Antibody substitutions against a DUF1508 protein

The target is a DUF1508 domain-containing protein from an Actinomycetes bacterium, possibly just one domain of it. Its site spans helical surfaces and neighboring strands and loops.

Target sequence: MRILIDRDSNGHYRWRLVRRTPHGADVLARGVRGYPDERSCQDAAGLVGRASGEAMLIVQRSDGHWQWAISGPDGERLAESPAIFTDAAACGRALEDLRRASNGARTG

Starting antibody Fv: VH: QVQLQQSGAELVKPGASVKLSCKASGYNFNTPYMYWVKQRPGQGLEWIGEINPVVGTTNFNEKFKSKATLTVDKSSSTAYMQLSSLTSEDSAVYYCTRWPNLRYWGQGTLVTVSA VL: DIQMTQSPASLSVSVGETVTITCRASENLFGYLAWYQQKQGKSPQLLVYAATKLADGVPSRFSGSGSGTQYSLKINSLQSEDFGSYYCQHSFGLPVTFGGGTKLEIK

Modelled complex:
């Protein structure tokens, strides 16, 4: 799993967590805010991959679709699913896929 | 408001299994995980594992991976933990707890394993 | 696994005193730390989350501080209802671990 960092139209840095596949890359998570420099952006992406389940939310949107989000240490949203989902189960599986790809068993 | 009501105390023999329940009221899909925690008499807290009640997936503390099985019944808003092959080391109070920030705890279920 | 070392293991203090309990983690928690109070015979109750934020209804005499690997819970002007056990807990990765606890007893 790799961190990709892009500069947005406002000159801020945004991150995505990607997993390499034979056909390209799967985007597993993205940051919800821009960062003033590349280092702070990379640090934030590293934190999101380490979060435990208590920082994670599965939310039904106003359009009836589902999305997951990850809270930072101060309770502010740091990350969200790159896609929206038609049902909660698909959203939950995507969140579990992120946790497995982030090697959730490597804590300690 | 979330409330967690746990099943009553259990007195069981070594080698048996027990299934504990945790009924949630005010359940919210914004909090995808429920945790189970063990506390032996006069001792600290140990995290057993978690279940995502939306999809039923689980993650365990490696120490409890072969001991505990977690399930959920969404229609009754009830989570279950089955403890297998009980020994005296399994005598403890078992809590269910959920978040955000583990604000909500069940009252605990005492399990006593007695020969 | 992230190991949580909590100290002291016990304290004997009087009402009105100020108490500090510390928690050291084996690696940086980045503020993903909570504190719980457990009164005898009761379930744990959340005091502090995100290292420094008080849970709703928690008296202002409680405060959390720290960052990195070092965190503290401070109780100013201790009240009779504050006696019991206190635990830190990290929420930074799996498995989740708790500190060994601090038993706060009346002198």
């Amino acid at each position: 799993m790799r961190i990709l960092i892009d500069r947005d139209s406002n000159g801020h840095y945004r991150w995505r967590l990607v997993r390499r596949t034979p056909h390209g890359a799967d985007v597993l998570a993205r940051g919800v805010r821009g960062y003033p420099d590349e280092r702070s952006c990379q640090d934030a992406a590293g934190l999101v991959g380490r979060a435990s389940g208590e920082a994670m939310l599965i939310v039904q949107r106003s359009d009836g679709h589902w999305q997951w989000a990850i809270s930072g240490p101060d309770g502010e949203r740091l990350a969200e699913s790159p896609a929206i989902f038609t049902d909660a189960a698909a959203c939950g599986r995507a969140l579990e896929d992120l946790r497995r790809a982030s090697n959730g068993a490597r804590t300690g | 408001q979330v409330q967690l009501q746990q099943s009553g105390a259990e007195l069981v023999k070594p080698g048996a299994s027990v299934k504990l329940s945790c009924k949630a009221s005010g359940y919210n899909f914004n909090t995808p995980y429920m945790y189970w925690v063990k506390q032996r008499p006069g001792q600290g807290l140990e995290w057993i594992g978690e279940i995502n009640p939306v999809v039923g997936t689980t993650n365990f503390n490696e120490k409890f991976k072969s001991k505990a099985t977690l399930t959920v019944d969404k229609s009754s808003s009830t989570a279950y933990m089955q403890l297998s092959s009980l020994t005296s080391e399994d005598s403890a109070v078992y809590y269910c707890t959920r978040w955000p920030n583990l604000r909500y705890w069940g009252q605990g279920t005492l399990v006593t394993v007695s020969a | 696994d992230i190991q949580m070392t909590q100290s002291p293991a016990s304290l004997s203090v009087s009402v009105g005193e100020t108490v500090t309990i510390t928690c050291r983690a084996s690696e940086n928690l980045f503020g993903y730390l909570a504190w719980y109070q457990q009164k005898q015979g009761k379930s744990p109750q959340l005091l502090v989350y995100a290292a420094t934020k008080l849970a709703d209804g928690v008296p202002s005499r409680f405060s959390g501080s720290g960052s990195g690997t070092q965190y503290s819970l401070k109780i100013n002007s201790l009240q009779s209802e504050d006696f019991g056990s206190y635990y830190c807990q990290h929420s930074f990765g799996l498995p989740v671990t708790f500190g060994g606890g601090t038993k706060l007893e009346i002198k």

Numbering runs sequentially along each chain. Antibody residues are marked heavy or light, and unmarked residues belong to the target. All structures and binding changes here are computed, with none measured experimentally. Each mutant is made from, and compared with, the baseline: the best design so far.

What do heavy Y33M and heavy N59L do?

Prediction: Modelled binding is far weaker. Heavy Y33 in CDR-H1 lies against G53 and M56 and hydrogen-bonds to E96 and R99, while heavy N59 only grazes the target. Losing the ring is a plausible cause, but the mutant cannot be placed reliably.

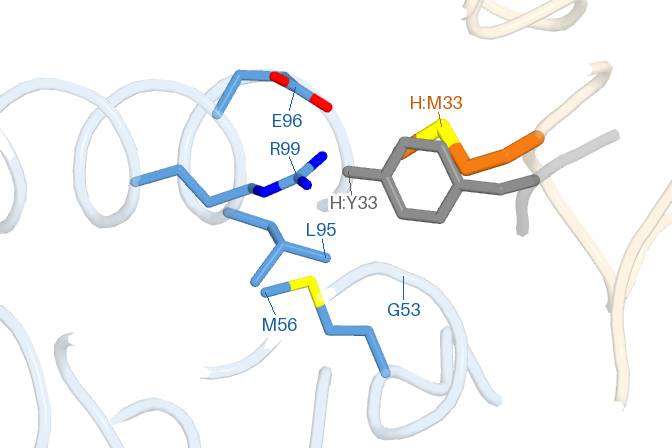
Heavy Y33M near G53, M56, E96 and R99, with the old side chain gray, the new one orange and target residues blue. The close-ups each come from a single predicted structure, whose polar contacts are dashed; the text counts only contacts that most of the models share.

How do heavy N30D and heavy P53T fare?

Prediction: Computed affinity increases, and both join the baseline. Heavy D30 in CDR-H1 keeps the backbone hydrogen bond to I58, and heavy position 53 makes no lasting contact either way. Heavy L102 gains packing on E54 while contacts with E96 and S52 lapse elsewhere, leaving no clear explanation.

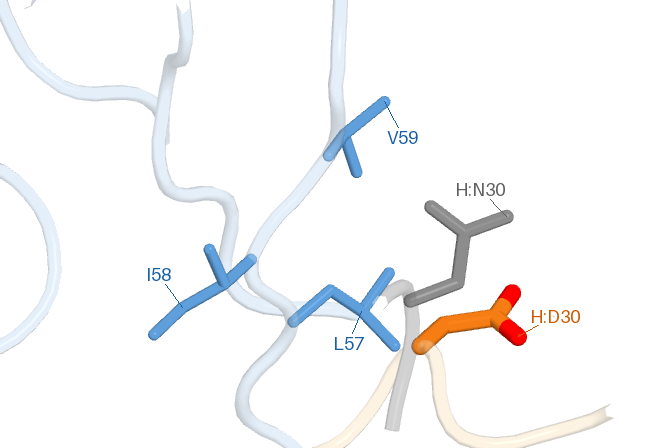
Heavy N30D beside L57, I58 and V59.

What follows from heavy T31L with heavy N52R?

Prediction: Expected affinity decreases sharply. Heavy T31 hydrogen-bonds to the M56 backbone, and heavy N52 to E96. Leucine has no hydroxyl and arginine may be too long, though the mutant's placement is too uncertain to tell.

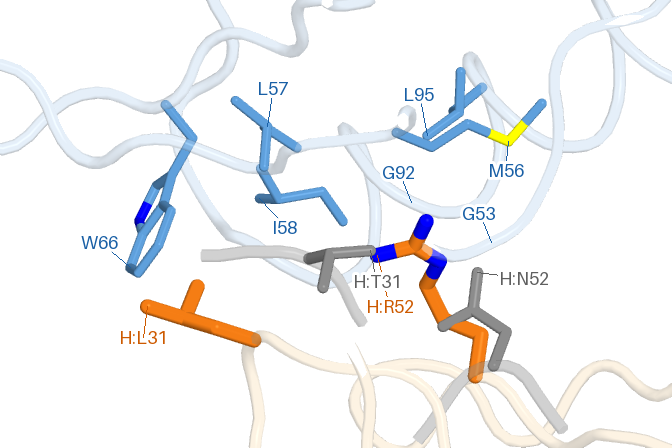
Heavy N52R and heavy T31L near M56, I58 and G92.

What about light A50V with light S91T?

Prediction: The predicted effect is negative. Light A50 in CDR-L2 fits against P73 and D74, whereas valine only brushes P73. Light T91 retains the bonds to S52 and E54, but the antibody shifts and heavy Y35 loses its hold on E54. Added bulk at either position may be responsible.

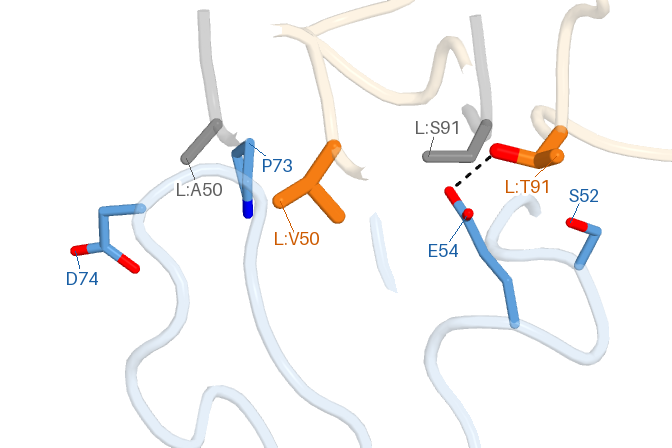
Light S91T and light A50V with S52, E54, P73 and D74.

How does binding respond to heavy W99R and light V96M?

Prediction: Modelled binding weakens. Heavy W99 in CDR-H3 rests against E54 and L57; arginine forms a salt bridge to E54 but gives up L57. Light M96 reaches S52, while heavy Y35, heavy L102 and light Q89 lose contacts with E54. The new charge pair may not repay that disruption.

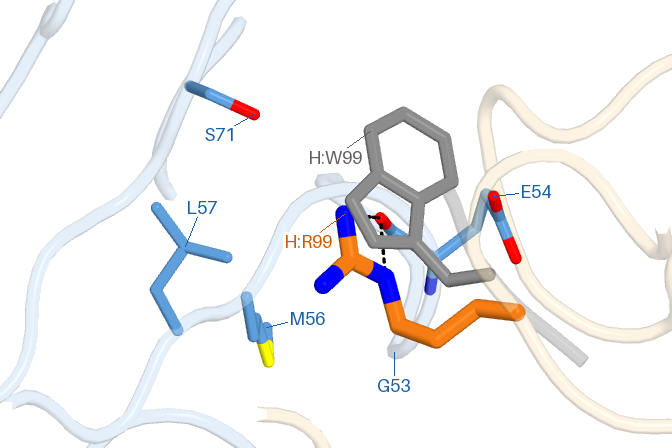
Heavy W99R near E54, M56 and L57.

What does heavy T57I do alone?

Prediction: Computed affinity is essentially unchanged, so the baseline stays. Both side chains touch E96 from CDR-H2, suggesting that the hydroxyl is dispensable.

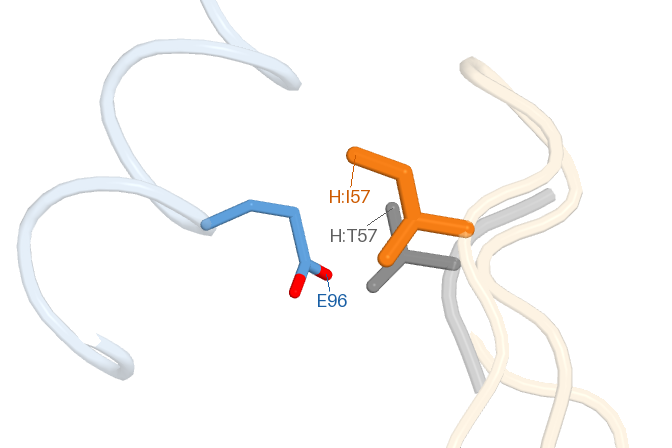
Heavy T57I beside E96.

What happens with light F30I and light L94M?

Prediction: Expected affinity decreases. Light position 30 in CDR-L1 still meets L47, and light position 94 remains marginal. Isoleucine may cover L47 less well than a ring, but heavy L102 and light Q89 also lose contact with E54.

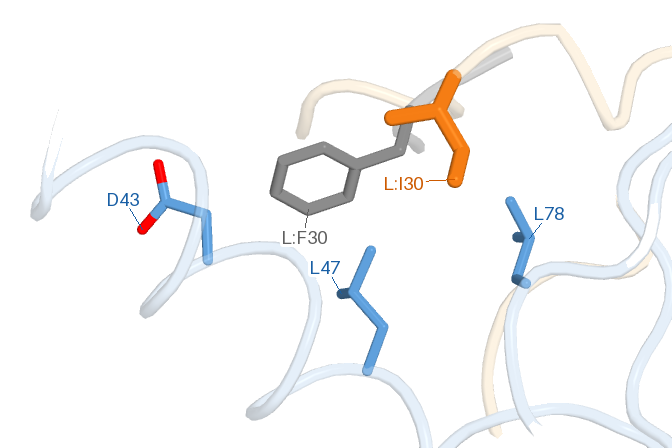
Light F30I near D43, L47 and L78.

How does the light Y32S mutant compare?

Prediction: Binding is predicted to be weaker. This CDR-L1 tyrosine covers G72 and P73 and hydrogen-bonds to the S71 backbone. Serine scarcely reaches P73, so it is probably too short to engage the loop.

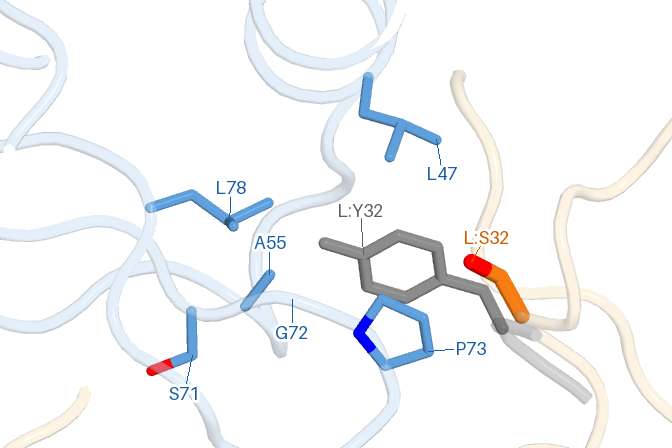
Light Y32S near S71, G72 and P73.

What comes of heavy Y35F with light K53D?

Prediction: The predicted effect is strongly negative. Heavy Y35 in CDR-H1 hydrogen-bonds to S52 and the backbone of G53 and E54; phenylalanine offers only packing. Light K53 in CDR-L2 lies against D74, which aspartate hardly touches and may repel. Either substitution could account for the drop.

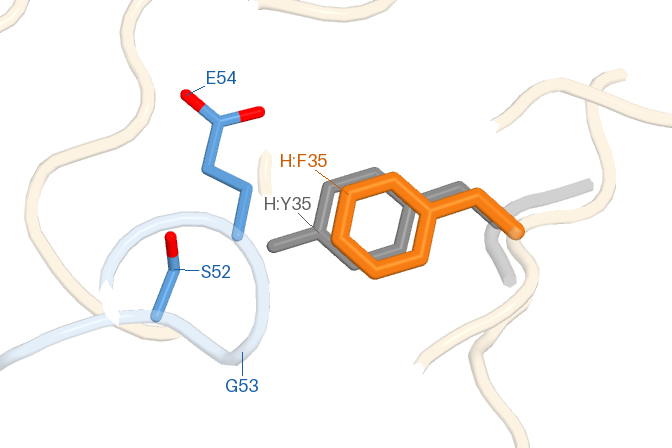
Heavy Y35F beside S52, G53 and E54.

And heavy V54Q with light Y32V?

Prediction: Modelled affinity falls steeply. Heavy V54 in CDR-H2 nestles against nonpolar I58 and A88, which polar glutamine merely skims. Light V32 keeps P73 but loses S71 and G72. Poorer packing by both chains probably contributes.

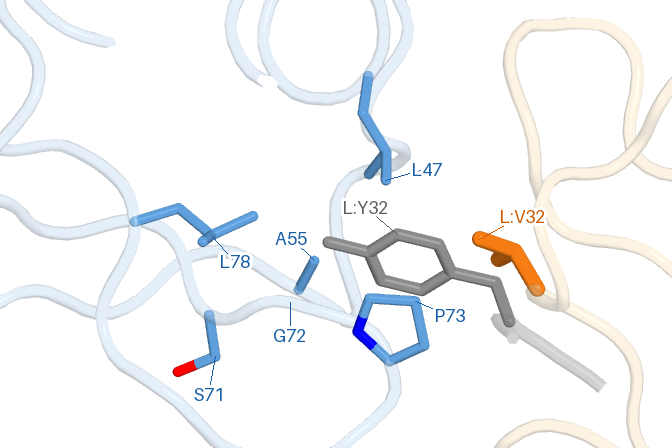
Light Y32V near S71, G72 and P73.

What does light Y32W do?

Prediction: Computed binding is stronger, and this mutant becomes the baseline. Tryptophan gives up the hydrogen bond to S71 but spreads across E54, A55, S71, G72 and P73. Together with the serine and valine mutants, this suggests that broad ring coverage matters here.

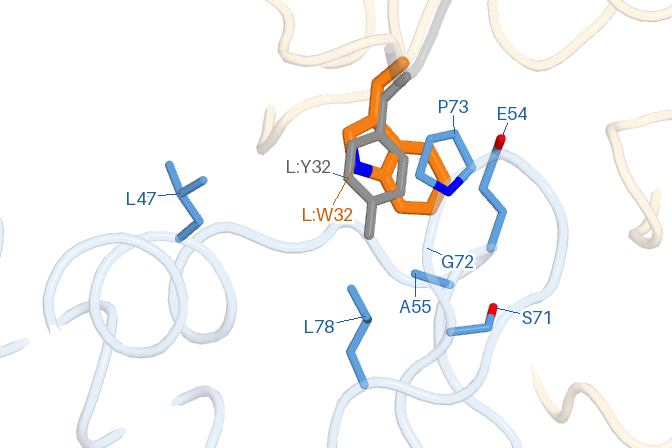
Light Y32W with E54, A55, S71, G72 and P73.

How does heavy V55I fare?

Prediction: Expected affinity decreases. This CDR-H2 residue keeps A89 and G92 and adds R93, but heavy N52 and heavy T57 stop packing against E96. The larger side chain may nudge its neighbors off the helix.

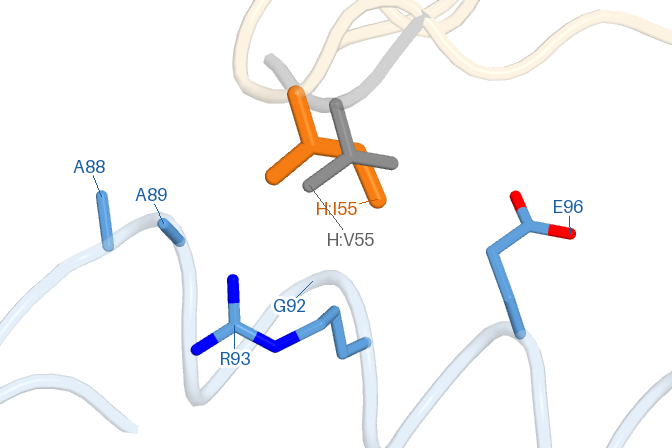
Heavy V55I near A89, G92, R93 and E96.

What results from heavy P100E with light V96S?

Prediction: The predicted effect is positive, and both are carried forward. Neither CDR3 position holds a stable target contact before or after. Heavy R103, however, gains a salt bridge to E54, while heavy W99 loses its hydrogen bond to that residue's backbone. The benefit may come indirectly, through a rearranged CDR-H3.

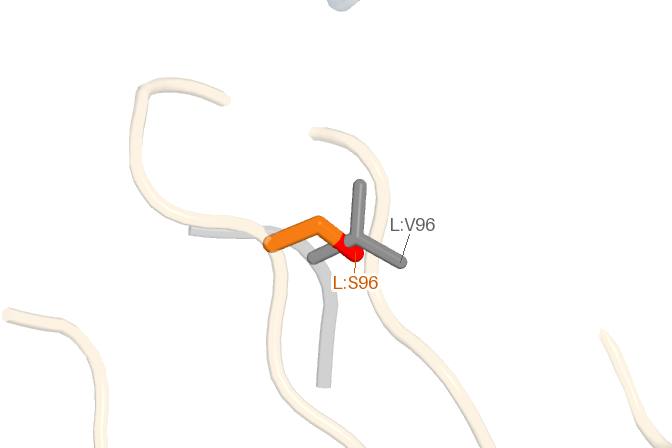
Light V96S, with no target residue close enough to draw.

What about heavy N28S with heavy L102N?

Prediction: Modelled binding is weaker. Neither position steadily touches the target in the baseline or the mutant. Heavy D30 loses packing on V59 and heavy R103 on E54, hinting at altered loop support.

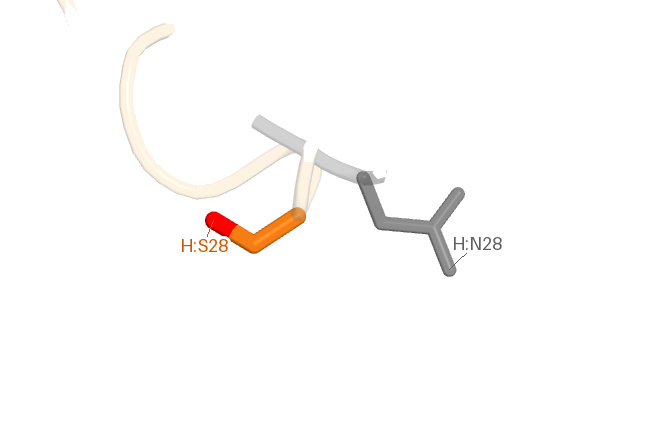
Heavy N28S, with no target residue within drawing range.

What does heavy Y33F do alone?

Prediction: The predicted effect is about neutral, and the baseline keeps tyrosine. Phenylalanine still lies against G53, M56 and R99 without the hydrogen bonds to E96 and R99. The ring seems to matter more than its hydroxyl.

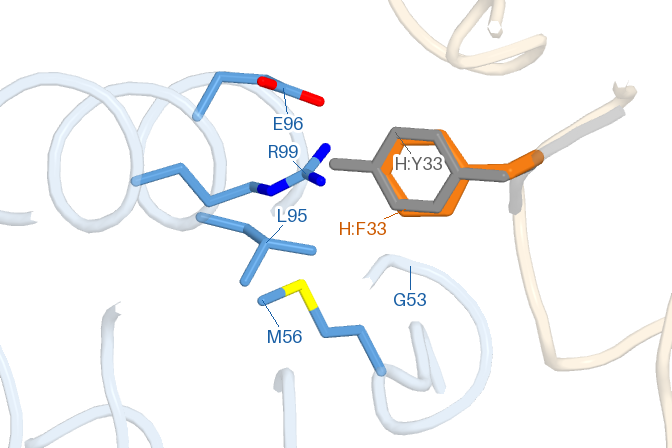
Heavy Y33F near G53, M56, E96 and R99.

How do heavy N52L and heavy T57S compare with the baseline?

Prediction: Computed affinity decreases greatly. Heavy S57 still touches E96. Heavy L52 in CDR-H2 meets G92 and E96 but cannot supply asparagine's hydrogen bond to the carboxylate, which looks the likelier cause.

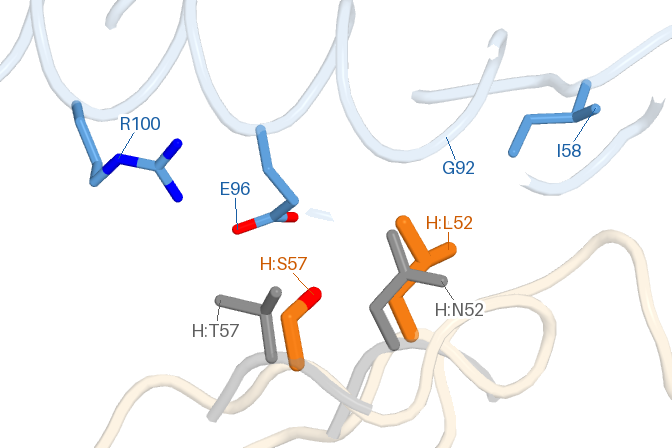
Heavy N52L and heavy T57S near I58, G92 and E96.

What if heavy N52L is paired with heavy Y33F?

Prediction: Expected binding is far weaker. Both positions lose their hydrogen bonds and packing with E96. Since heavy Y33F alone is neutral, heavy N52L is implicated, although the losses may compound each other.

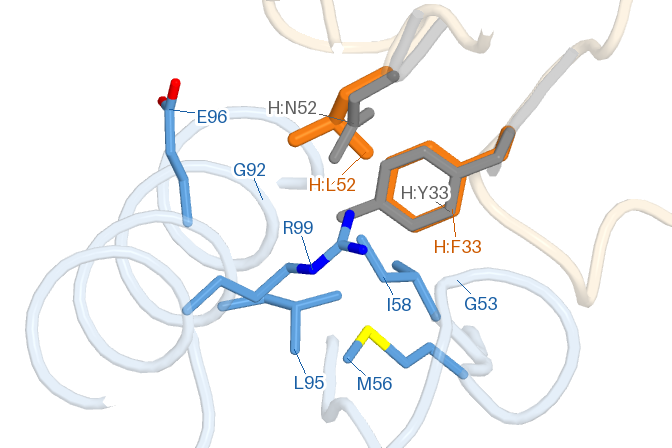
Heavy Y33F and heavy N52L with M56, G92, E96 and R99.

What happens with light G31N and light F92D?

Prediction: Modelled affinity drops markedly. Light position 31 only grazes P73 either way. Light F92 in CDR-L3 leans on L47 and R50, and aspartate trades this for a salt bridge to R50. That charge pair is probably a poor replacement for nonpolar coverage.

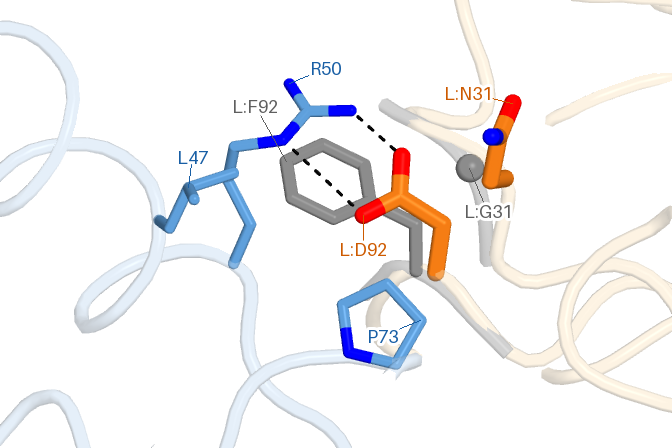
Light F92D and light G31N near L47, R50 and P73.

The best design overall carries heavy N30D, heavy P53T, heavy P100E, light Y32W and light V96S. Its predicted binding is far stronger than the starting antibody's, and its interface is modelled with confidence.

Final design: VH: QVQLQQSGAELVKPGASVKLSCKASGYNFDTPYMYWVKQRPGQGLEWIGEINTVVGTTNFNEKFKSKATLTVDKSSSTAYMQLSSLTSEDSAVYYCTRWENLRYWGQGTLVTVSA VL: DIQMTQSPASLSVSVGETVTITCRASENLFGWLAWYQQKQGKSPQLLVYAATKLADGVPSRFSGSGSGTQYSLKINSLQSEDFGSYYCQHSFGLPSTFGGGTKLEIK

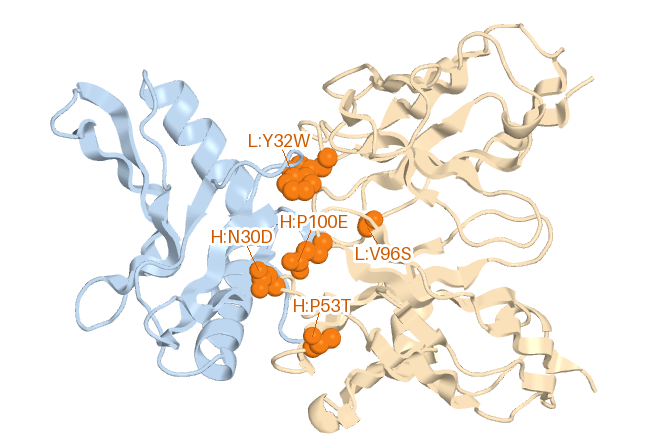
The final complex, with the target pale blue, the antibody pale orange and side chains that differ from the start as orange spheres.

For this target, the predictions favor aromatic coverage: tryptophan at light 32 over A55 and S71 to P73, and a ring at heavy 33 against G53, M56 and R99. Paired substitutions suggest, less firmly, keeping light F30 and light F92 on L47, and heavy W99 on E54.

They also favor well-placed polar partners: heavy N52 for E96, and heavy Y35 and heavy R103 for E54. Compact nonpolar side chains appear to suit heavy 54, heavy 55 and light 50. Salt bridges from heavy E50 to R99 and light E27 to R50 are retained but untested.

The predictions argue against shrinking light 32, putting leucine or arginine at heavy 52, enlarging heavy 55, placing an acid beside D74, or trading an aromatic contact for a salt bridge, though several of these cautions rest on paired substitutions.